# An antibody Fv against a polyketide synthase dehydratase domain-containing protein

The target is a polyketide synthase dehydratase domain-containing protein from Gammaproteobacteria, possibly a single domain of it.

Target sequence: MRFSIPPDHPSLPGHFPGRPVVPGVVVLEHVVAAIEALHGALPPLRLPQVKFVQPLLPGQEAEIVLDAQPAARRWRFRVLRGDVLVANGEVVAREVAA

Starting Fv, with VH and VL each numbered sequentially: VH: QVQLTESGPGLVAPSQSLSITCTVSGFLRNSRVLHWVRQPPGKGLEWLVVIAGYGPFSYNSALKSRLSISKDNSKSQVFLKMNSLQTDDTAMYYCARLYGMDYWGQGTTLTVSS VL: DIELTQSPATLSVTPGDSVSLSCRASQSVNSFLHWYQQKSHESPRLLIKYASELQSGIPSRFSGSGSGTDFTLSINSVETEDFGMYFCQQSNQLPLTFGGGTKLEIK

This is the structural model for those sequences.
Amino acid sequence: MRFSIPPDHPSLPGHFPGRPVVPGVVVLEHVVAAIEALHGALPPLRLPQVKFVQPLLPGQEAEIVLDAQPAARRWRFRVLRGDVLVANGEVVAREVAA
Amino acid sequence: QVQLTESGPGLVAPSQSLSITCTVSGFLRNSRVLHWVRQPPGKGLEWLVVIAGYGPFSYNSALKSRLSISKDNSKSQVFLKMNSLQTDDTAMYYCARLYGMDYWGQGTTLTVSS
Amino acid sequence: DIELTQSPATLSVTPGDSVSLSCRASQSVNSFLHWYQQKSHESPRLLIKYASELQSGIPSRFSGSGSGTDFTLSINSVETEDFGMYFCQQSNQLPLTFGGGTKLEIK
Repeated sequence: MRFSIPPDHPSLPGHFPGRPVVPGVVVLEHVVAAIEALHGALPPLRLPQVKFVQPLLPGQEAEIVLDAQPAARRWRFRVLRGDVLVANGEVVAREVAA
Repeated sequence: QVQLTESGPGLVAPSQSLSITCTVSGFLRNSRVLHWVRQPPGKGLEWLVVIAGYGPFSYNSALKSRLSISKDNSKSQVFLKMNSLQTDDTAMYYCARLYGMDYWGQGTTLTVSS
Repeated sequence: DIELTQSPATLSVTPGDSVSLSCRASQSVNSFLHWYQQKSHESPRLLIKYASELQSGIPSRFSGSGSGTDFTLSINSVETEDFGMYFCQQSNQLPLTFGGGTKLEIK
């Protein structure tokens, strides 16, 4: 799945005047949305491991690559800008309370 | 209540382009993951594309070269654009939130005919 | 792409009968298999999610079972309102795919 953050995104004005950078939380929101696009609404999620390796600038296209372990409700993710790793980590769904 | 409403041109000639609009009414604080699905008359369902937030996008690979998605957050609208229409693109077009939150629009019919 | 094969294509029954509809996947979809009902001139309606979870507001005569590649939708004591089309759909991977459907009709 691919995404880009438009230059007028509401998260950018506080993220470095004159040098906008996509906040890490916005990148992670898109990772969660990619999981929901594939697997539907999930119980509350945890991110036990997240690494931000390179910045993502507004207008740059990024790709989310998921390696799913659906039985364990676990997803390993990578966020790529071309060949460049922007972020990687793991998302885990909490146990469902009925 | 959240409601999804599709609108489109109804009838279009072959080789032309179309834009179908999905309007989302009501408020959800949850993710705004939205799918487009079509159904030719008397046939099954075909998934076309998904959008979530400002992305990610994912397209049905068979149709990727002819599809584009855009949105207008100020009007709560998502636009499906399709180029190079053929008669076999004739179908009911739905926007939907799938599994977990099962919301479907009523659909809009597209007929591609001379 | 994951192909979903539904059988039978048509199932003719009398109200009160119990029936089972089959969906087979070309490769494992784990439990990411969902069932929809579609009545004439209506949008699809979710019945069962994640192979066996009954959607809120759906009558308990509907149930789902299976995992991996073989899935079943069961209807105990079919009612007249149950006639229509039934589709399975996988969300294990993109592209999302639907089965060809089973028509449930009155005998």

All structures and effects on binding come from computational prediction, and none has been measured.

## The heavy and light loops around the target helix

The first mutant combines A to L at position 52 of VH with N to Y at position 30 of VL. Predicted affinity declines steeply from that of the starting design. Originally, VH A52 rests against target A33, and VL N30 against target P70. The mutant has no reliable pose. Both replacements are larger, so crowding is plausible, but neither can be blamed individually.

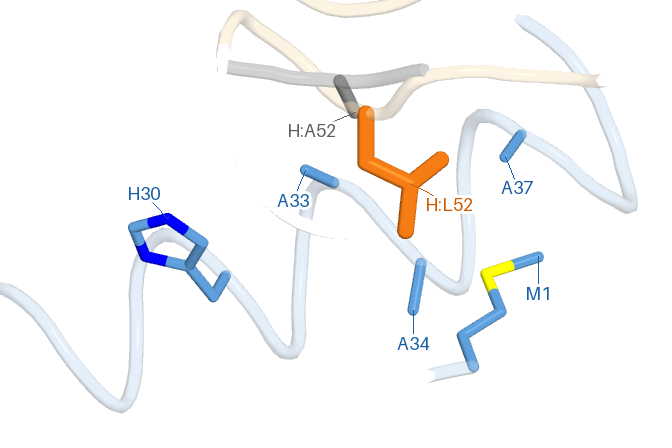
VH A to L at position 52, overlaid on the earlier pose near target H30, A33 and A37, with the old side chain gray, the new one orange and target residues blue. Each close-up shows one of several predicted models, with close polar atoms joined by dashes; only those that persist from model to model count as bonds in the text.

Changing N to S at position 92 of VL renders the binder neither more nor less potent in the prediction. In CDR-L3, VL N92 only grazes target L38, H39 and P70, and serine keeps a faint contact with L38. The amide apparently contributes little.

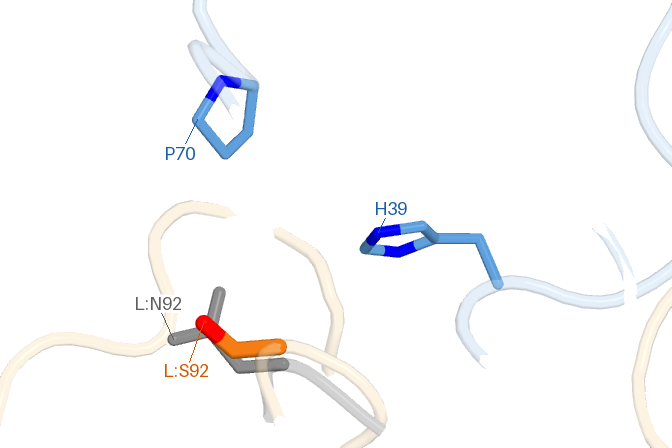
VL N to S at position 92, with target H39 and P70.

With M to I at position 101 of VH, the modelled hold on the target is essentially unchanged. Either side chain at this CDR-H3 position just brushes target A41, so its shape probably matters little to the interface.

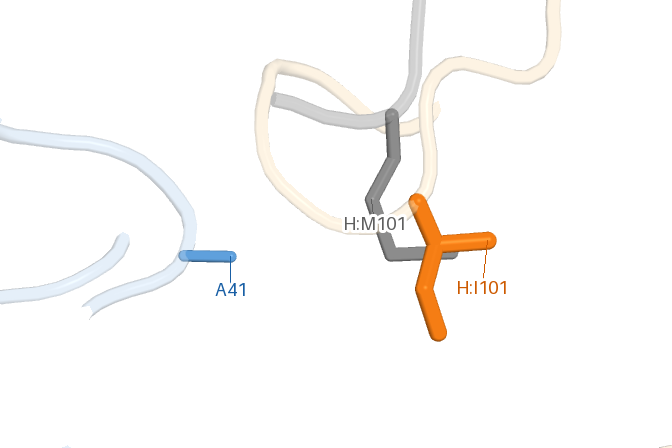
VH M to I at position 101, with target A41.

## CDR-H2 and the neighboring loops

For this binder, S to A at position 58 of VH is predicted to help binding, and the mutant becomes the current lead. Both residues make only marginal contact with target M1, and VH V50 actually loses its packing against target A37, so the contacts do not explain the gain. Removing a hydroxyl beside a hydrophobic methionine may lower the cost of shedding water.

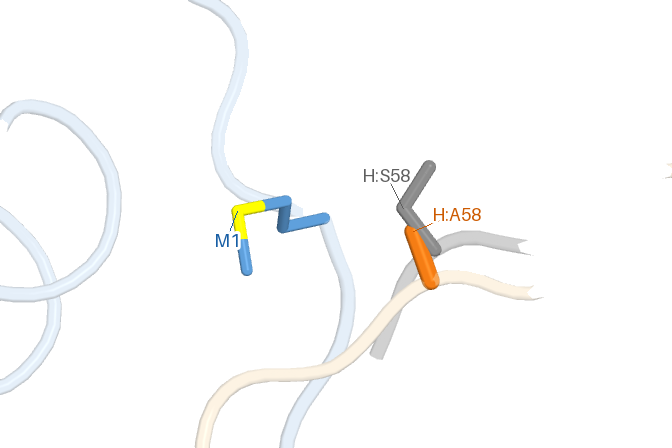
VH S to A at position 58, with target M1.

Next come V to N at position 33 of VH and F to A at position 32 of VL. The computed verdict is a large loss. In the current lead, VH V33 lies against target E36 and A37, while the VL F32 ring covers target H39 and P70. The mutant cannot be placed with confidence. One mutation makes a nonpolar contact polar and the other removes a ring, so either could undermine the packing.

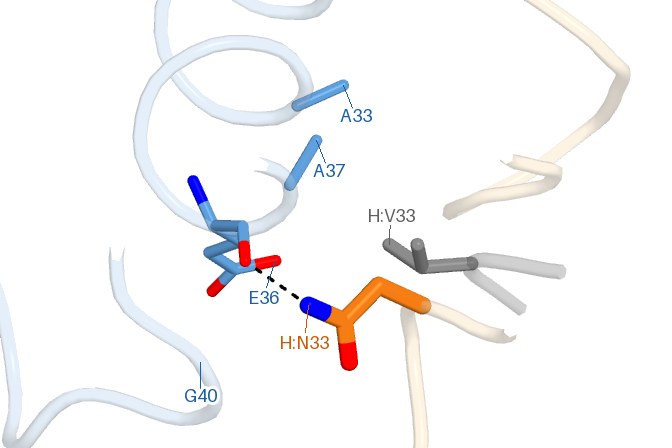
VH V to N at position 33, with target A33, E36, A37 and G40.

The change of P to L at position 56 of VH seems to do nothing to predicted binding, and is not kept. Proline sits in a largely hydrophobic patch between helix and strands, formed by target M1, H30, A33, A34 and I64. Leucine retains M1, A33 and A34 and reaches F3, but gives up H30 and I64. This looks like an even exchange of packing.

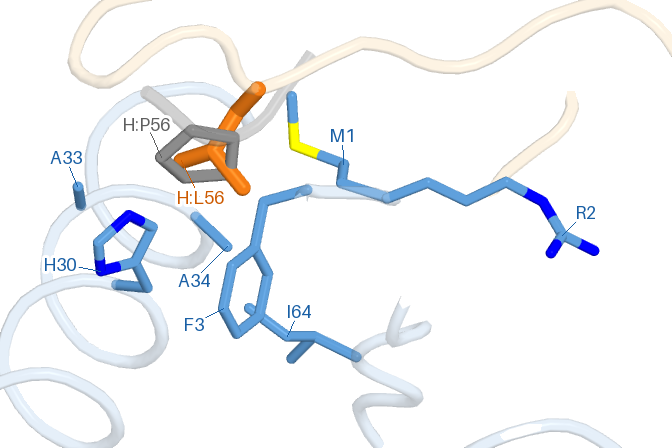
VH P to L at position 56, with target M1, F3, H30, A33, A34 and I64.

Pairing A to M at position 58 of VH with S to N at position 91 of VL brings a decline in predicted affinity from the current lead. VH M58 reaches target A37, whereas alanine only skimmed target M1. VL S91 had a backbone hydrogen bond with target H39, and asparagine bonds to both H39 and the backbone of target L38.

However, the pose shifts. VH F57 loses its backbone hydrogen bond with target R2, VL Y50 loses its bond to the target H39 backbone, and VH V50 replaces VH V33 against target A37. These losses may outweigh the new contacts, though either mutation could be driving the movement.

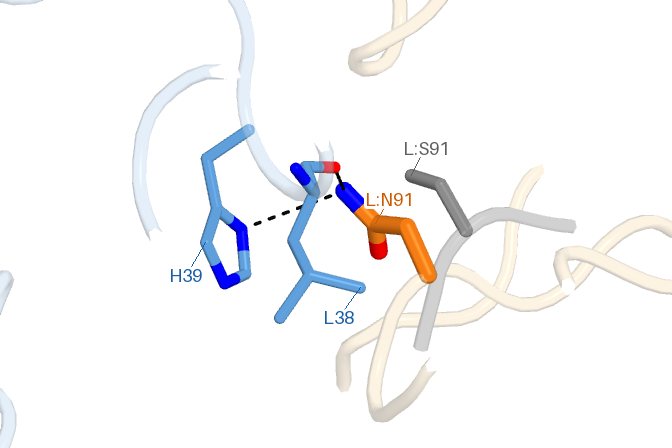
VL S to N at position 91, with target L38 and H39.

## The hydrophobic patch and the N-terminal strand

Combining P to D at position 56 and F to Y at position 57 of VH with F to I at position 32 of VL renders the binder far less potent in the prediction. No dependable pose emerges. Previously, VH P56 filled the hydrophobic patch, VH F57 packed against target R2 and paired with its backbone, and VL F32 covered target H39 and P70. Burying an aspartate is likely costly, as may be losing the VL ring, but the effects are not separated.

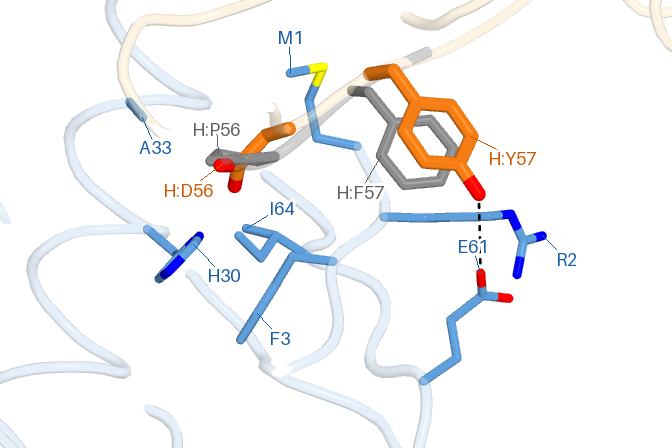
VH P to D at position 56 and F to Y at position 57, with target M1, R2, F3, H30, A33, E61 and I64.

With S to M at position 31 and G to S at position 55 of VH, plus N to S at position 92 of VL, the modelled hold loosens. VH 31 loses its slight contact with target E36, and VL 92 its slight contacts with target L38 and H39. VH S55 still grazes target R2 and F3, but no longer H30.

The larger change is next door: VH P56 leaves target M1, H30 and A33, while VH F57 picks up M1 and H30 and VH V33 picks up A33. Replacing a flexible glycine may reshape CDR-H2, although the mutation at VH 31 could also contribute.

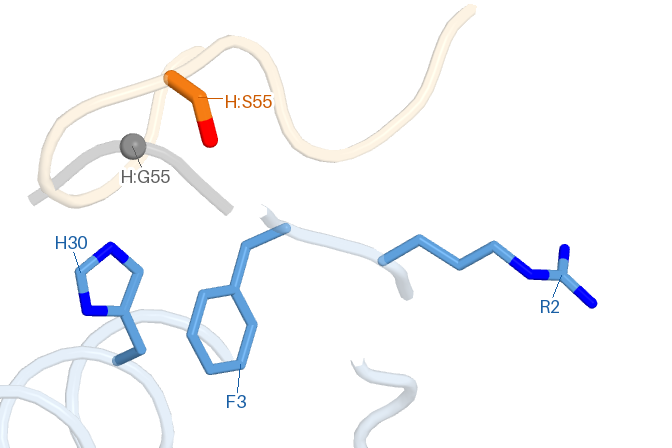
VH G to S at position 55, with target R2, F3 and H30.

The next set is P to R at position 56 of VH, with Y to V at position 50 and L to F at position 94 of VL. Together they are predicted to hinder binding. Unlike proline, VH R56 finds no stable contact in the patch. VL V50 cannot make tyrosine's hydrogen bond to the target H39 backbone, and the backbone pairing of VH F57 with target R2 disappears.

VL F94 adds target M1 and A37 to its contact with L38, and several VH residues gain packing too. Extra contact elsewhere apparently cannot make up for the vacated patch and the lost hydrogen bonds.

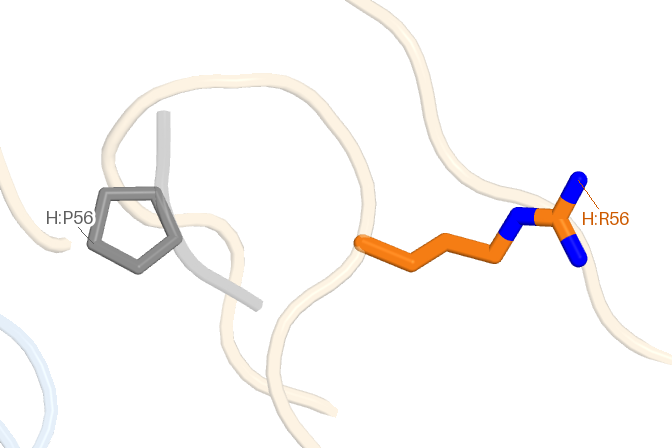
VH P to R at position 56, with the old binder overlaid on the new pose and no target residue near enough to draw.

Now take P to L at position 56 and F to Y at position 57 of VH, with S to N at position 91 of VL. The computed verdict is a gain, and all three mutations pass into the current lead. Compared with proline, VH L56 trades target I64 for F3 while keeping M1, H30, A33 and A34. VH Y57 preserves the packing and backbone pairing with target R2, and its hydroxyl allows a new hydrogen bond to target E61.

VL N91 keeps the backbone hydrogen bond with target H39 and adds one to the target L38 backbone, while VL N92 gains a backbone bond with H39. Since leucine alone was neutral, the added hydrogen bonds are a plausible source of the gain, but no single mutation can claim it. Notice that VH Y57 and VL N91 each appeared earlier in a losing combination.

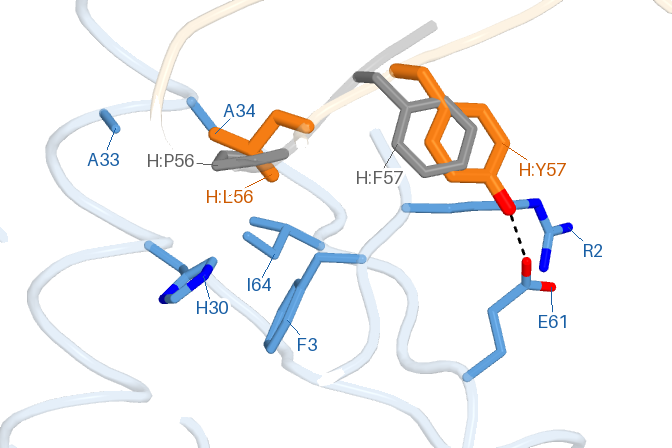
VH P to L at position 56 and F to Y at position 57, with target R2, F3, H30, A33, A34, E61 and I64.

The combination of V to D at position 50 and L to I at position 56 of VH with Q to E at position 93 of VL seems to hurt predicted binding badly. In the current lead, VH V50 packs against target M1, VH L56 occupies the patch, and VL Q93 lightly touches target L38. The mutant yields no trustworthy pose. New negative charges beside nonpolar residues are a likely problem, and the branching of isoleucine may also fit poorly.

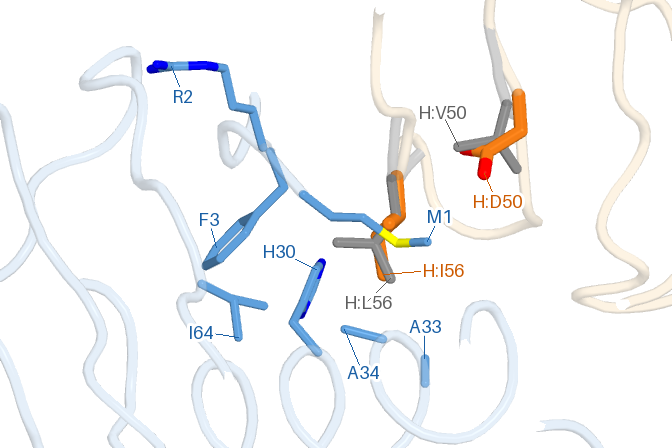
VH L to I at position 56 and V to D at position 50, overlaid on the earlier pose near target M1, F3, H30, A33, A34 and I64.

In VH, Y to E at position 54, Y to E at position 57 and A to Q at position 58 bring a decline in predicted affinity. VH Y54 had packed against target E29, H30 and A33, with a backbone hydrogen bond to H30, while VH Y57 engaged target R2 and E61. Neither glutamate holds a lasting contact, perhaps because each replaces a broad ring with a charge near a target glutamate. VH Q58 packs against target M1 as alanine now does, but VH L56 loses target F3 and VL N91 loses its backbone bond with target H39.

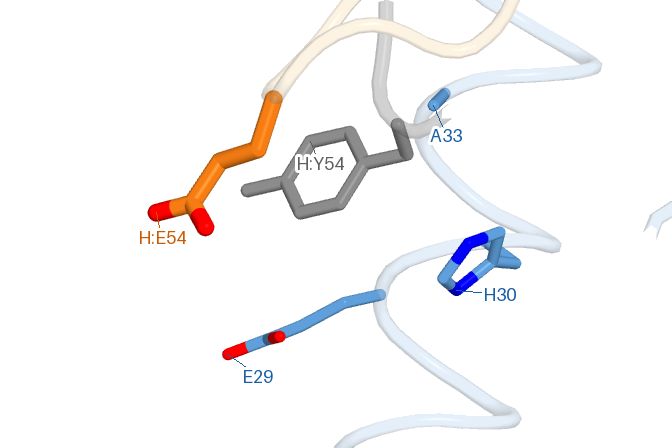
VH Y to E at position 54, with target E29, H30 and A33.

## CDR-L3 and CDR-H2 along the helix

Made in the current lead, N to S at position 92 of VL leaves the binder about equally potent in the prediction. Both residues form the backbone hydrogen bond with target H39. A bond made through the main chain can survive a change of side chain, which probably explains the tolerance.

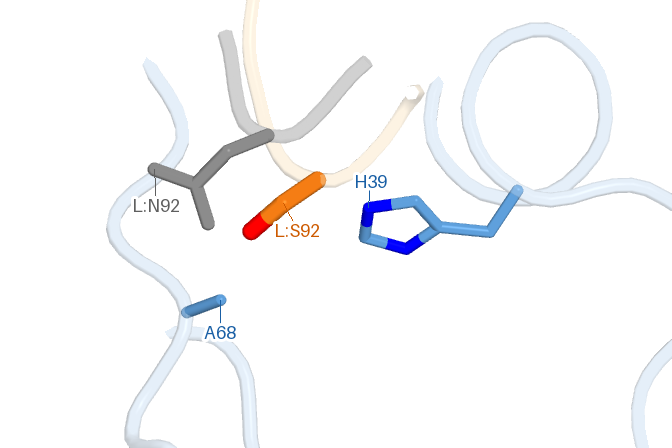
VL N to S at position 92, with target H39 and A68.

With G to S at position 53 of VH and N to S at position 92 of VL, the modelled hold is about the same, and neither mutation is kept. VH G53 had no consistent contact, and serine only brushes target A33. VL S92 again keeps the bond with target H39. VH Y54 loses its backbone hydrogen bond to target H30, at no evident net cost.

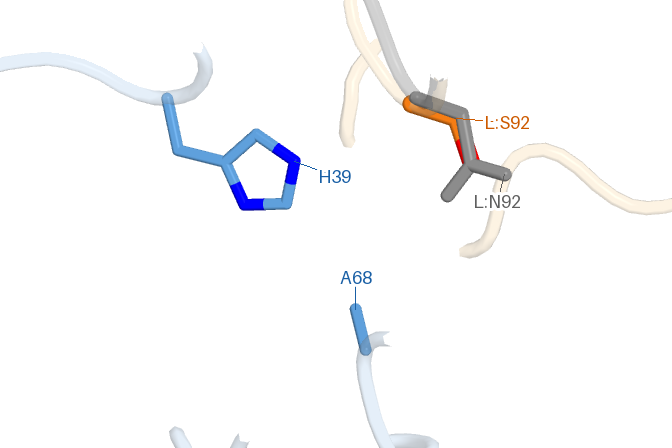
VL N to S at position 92, shown beside target H39 and A68.

For this binder, Y to N at position 54 and L to R at position 56 of VH, with L to H at position 94 of VL, are predicted to hinder binding severely. The original residues pack against the helix around target H30, the hydrophobic patch and target L38, respectively. No credible pose is found for the mutant. All three replacements are more polar, which suggests that these surfaces need nonpolar partners, without showing which matters most.

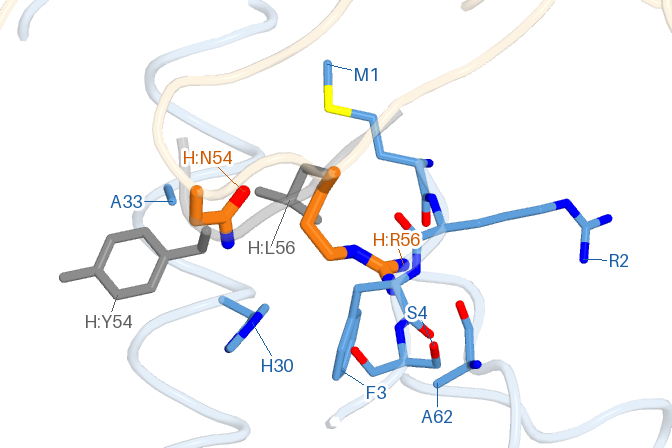
VH L to R at position 56 and Y to N at position 54, overlaid on the earlier pose near target M1, R2, F3, H30 and A33.

Consider G to S at position 53 together with Y to L at position 54, both in VH. The computed verdict is a gain, and this mutant becomes the current lead. VH S53 adds a glancing contact with target A33. VH L54 packs against target E29, H30 and A33 just as tyrosine did, and keeps the backbone hydrogen bond to H30. These nearly identical contacts leave the gain unexplained. Because VH S53 brought no benefit earlier, a snugger fit of leucine is a reasonable guess, but leucine is never tested alone.

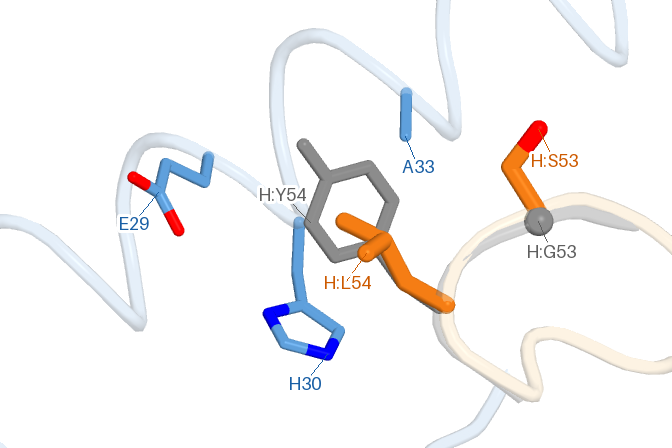
VH Y to L at position 54 and G to S at position 53, with target E29, H30 and A33.

## The whole interface

This last lead is the best design overall, with a confidently modelled interface and predicted binding far stronger than at the start. It carries VH S53, L54, L56, Y57 and A58, and VL N91.

Its sequence: VH: QVQLTESGPGLVAPSQSLSITCTVSGFLRNSRVLHWVRQPPGKGLEWLVVIASLGLYAYNSALKSRLSISKDNSKSQVFLKMNSLQTDDTAMYYCARLYGMDYWGQGTTLTVSS VL: DIELTQSPATLSVTPGDSVSLSCRASQSVNSFLHWYQQKSHESPRLLIKYASELQSGIPSRFSGSGSGTDFTLSINSVETEDFGMYFCQQNNQLPLTFGGGTKLEIK

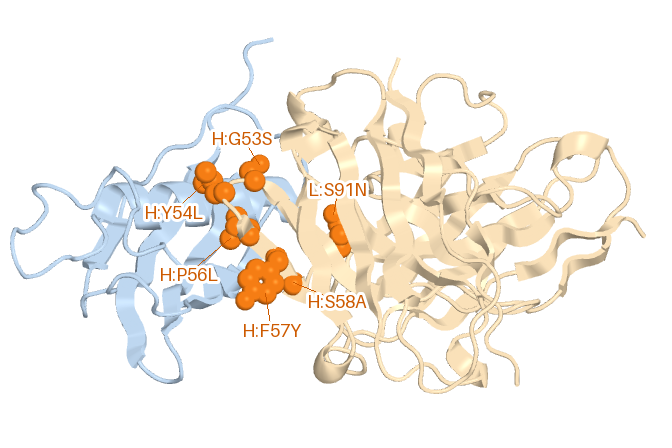
The final complex, with the target pale blue, the binder pale orange and the side chains that differ from the start as orange spheres.

The predictions favor a mostly nonpolar CDR-H2 against the target's helix and N-terminal strand. Leucine suits VH 54, against target E29, H30 and A33. Leucine or proline suits VH 56, in the patch around target M1, H30, A33 and A34. Tyrosine at VH 57 pairs with the target R2 backbone and reaches target E61, and a small alanine is favored at VH 58 beside target M1.

Around target L38 and H39, the favored design uses hydrogen bonds from VL Y50, VL N91 and the backbone of VL 92. Packing surrounds them: VL F32 against target H39 and P70, VL L94 and VH Y99 against target L38, and VH V33 against target A37. VL 92 and VH 101 tolerate the conservative changes tried.

The predictions argue against charge at VH 50, 54, 56 and 57, loss of the rings at VL 32 and 50, and added bulk at VH 52, 55 and 58. Each of these warnings comes from combined mutations, so it is less certain for any one position than for the general pattern: keep the nonpolar surfaces covered and the backbone hydrogen bonds to target R2 and H39 intact.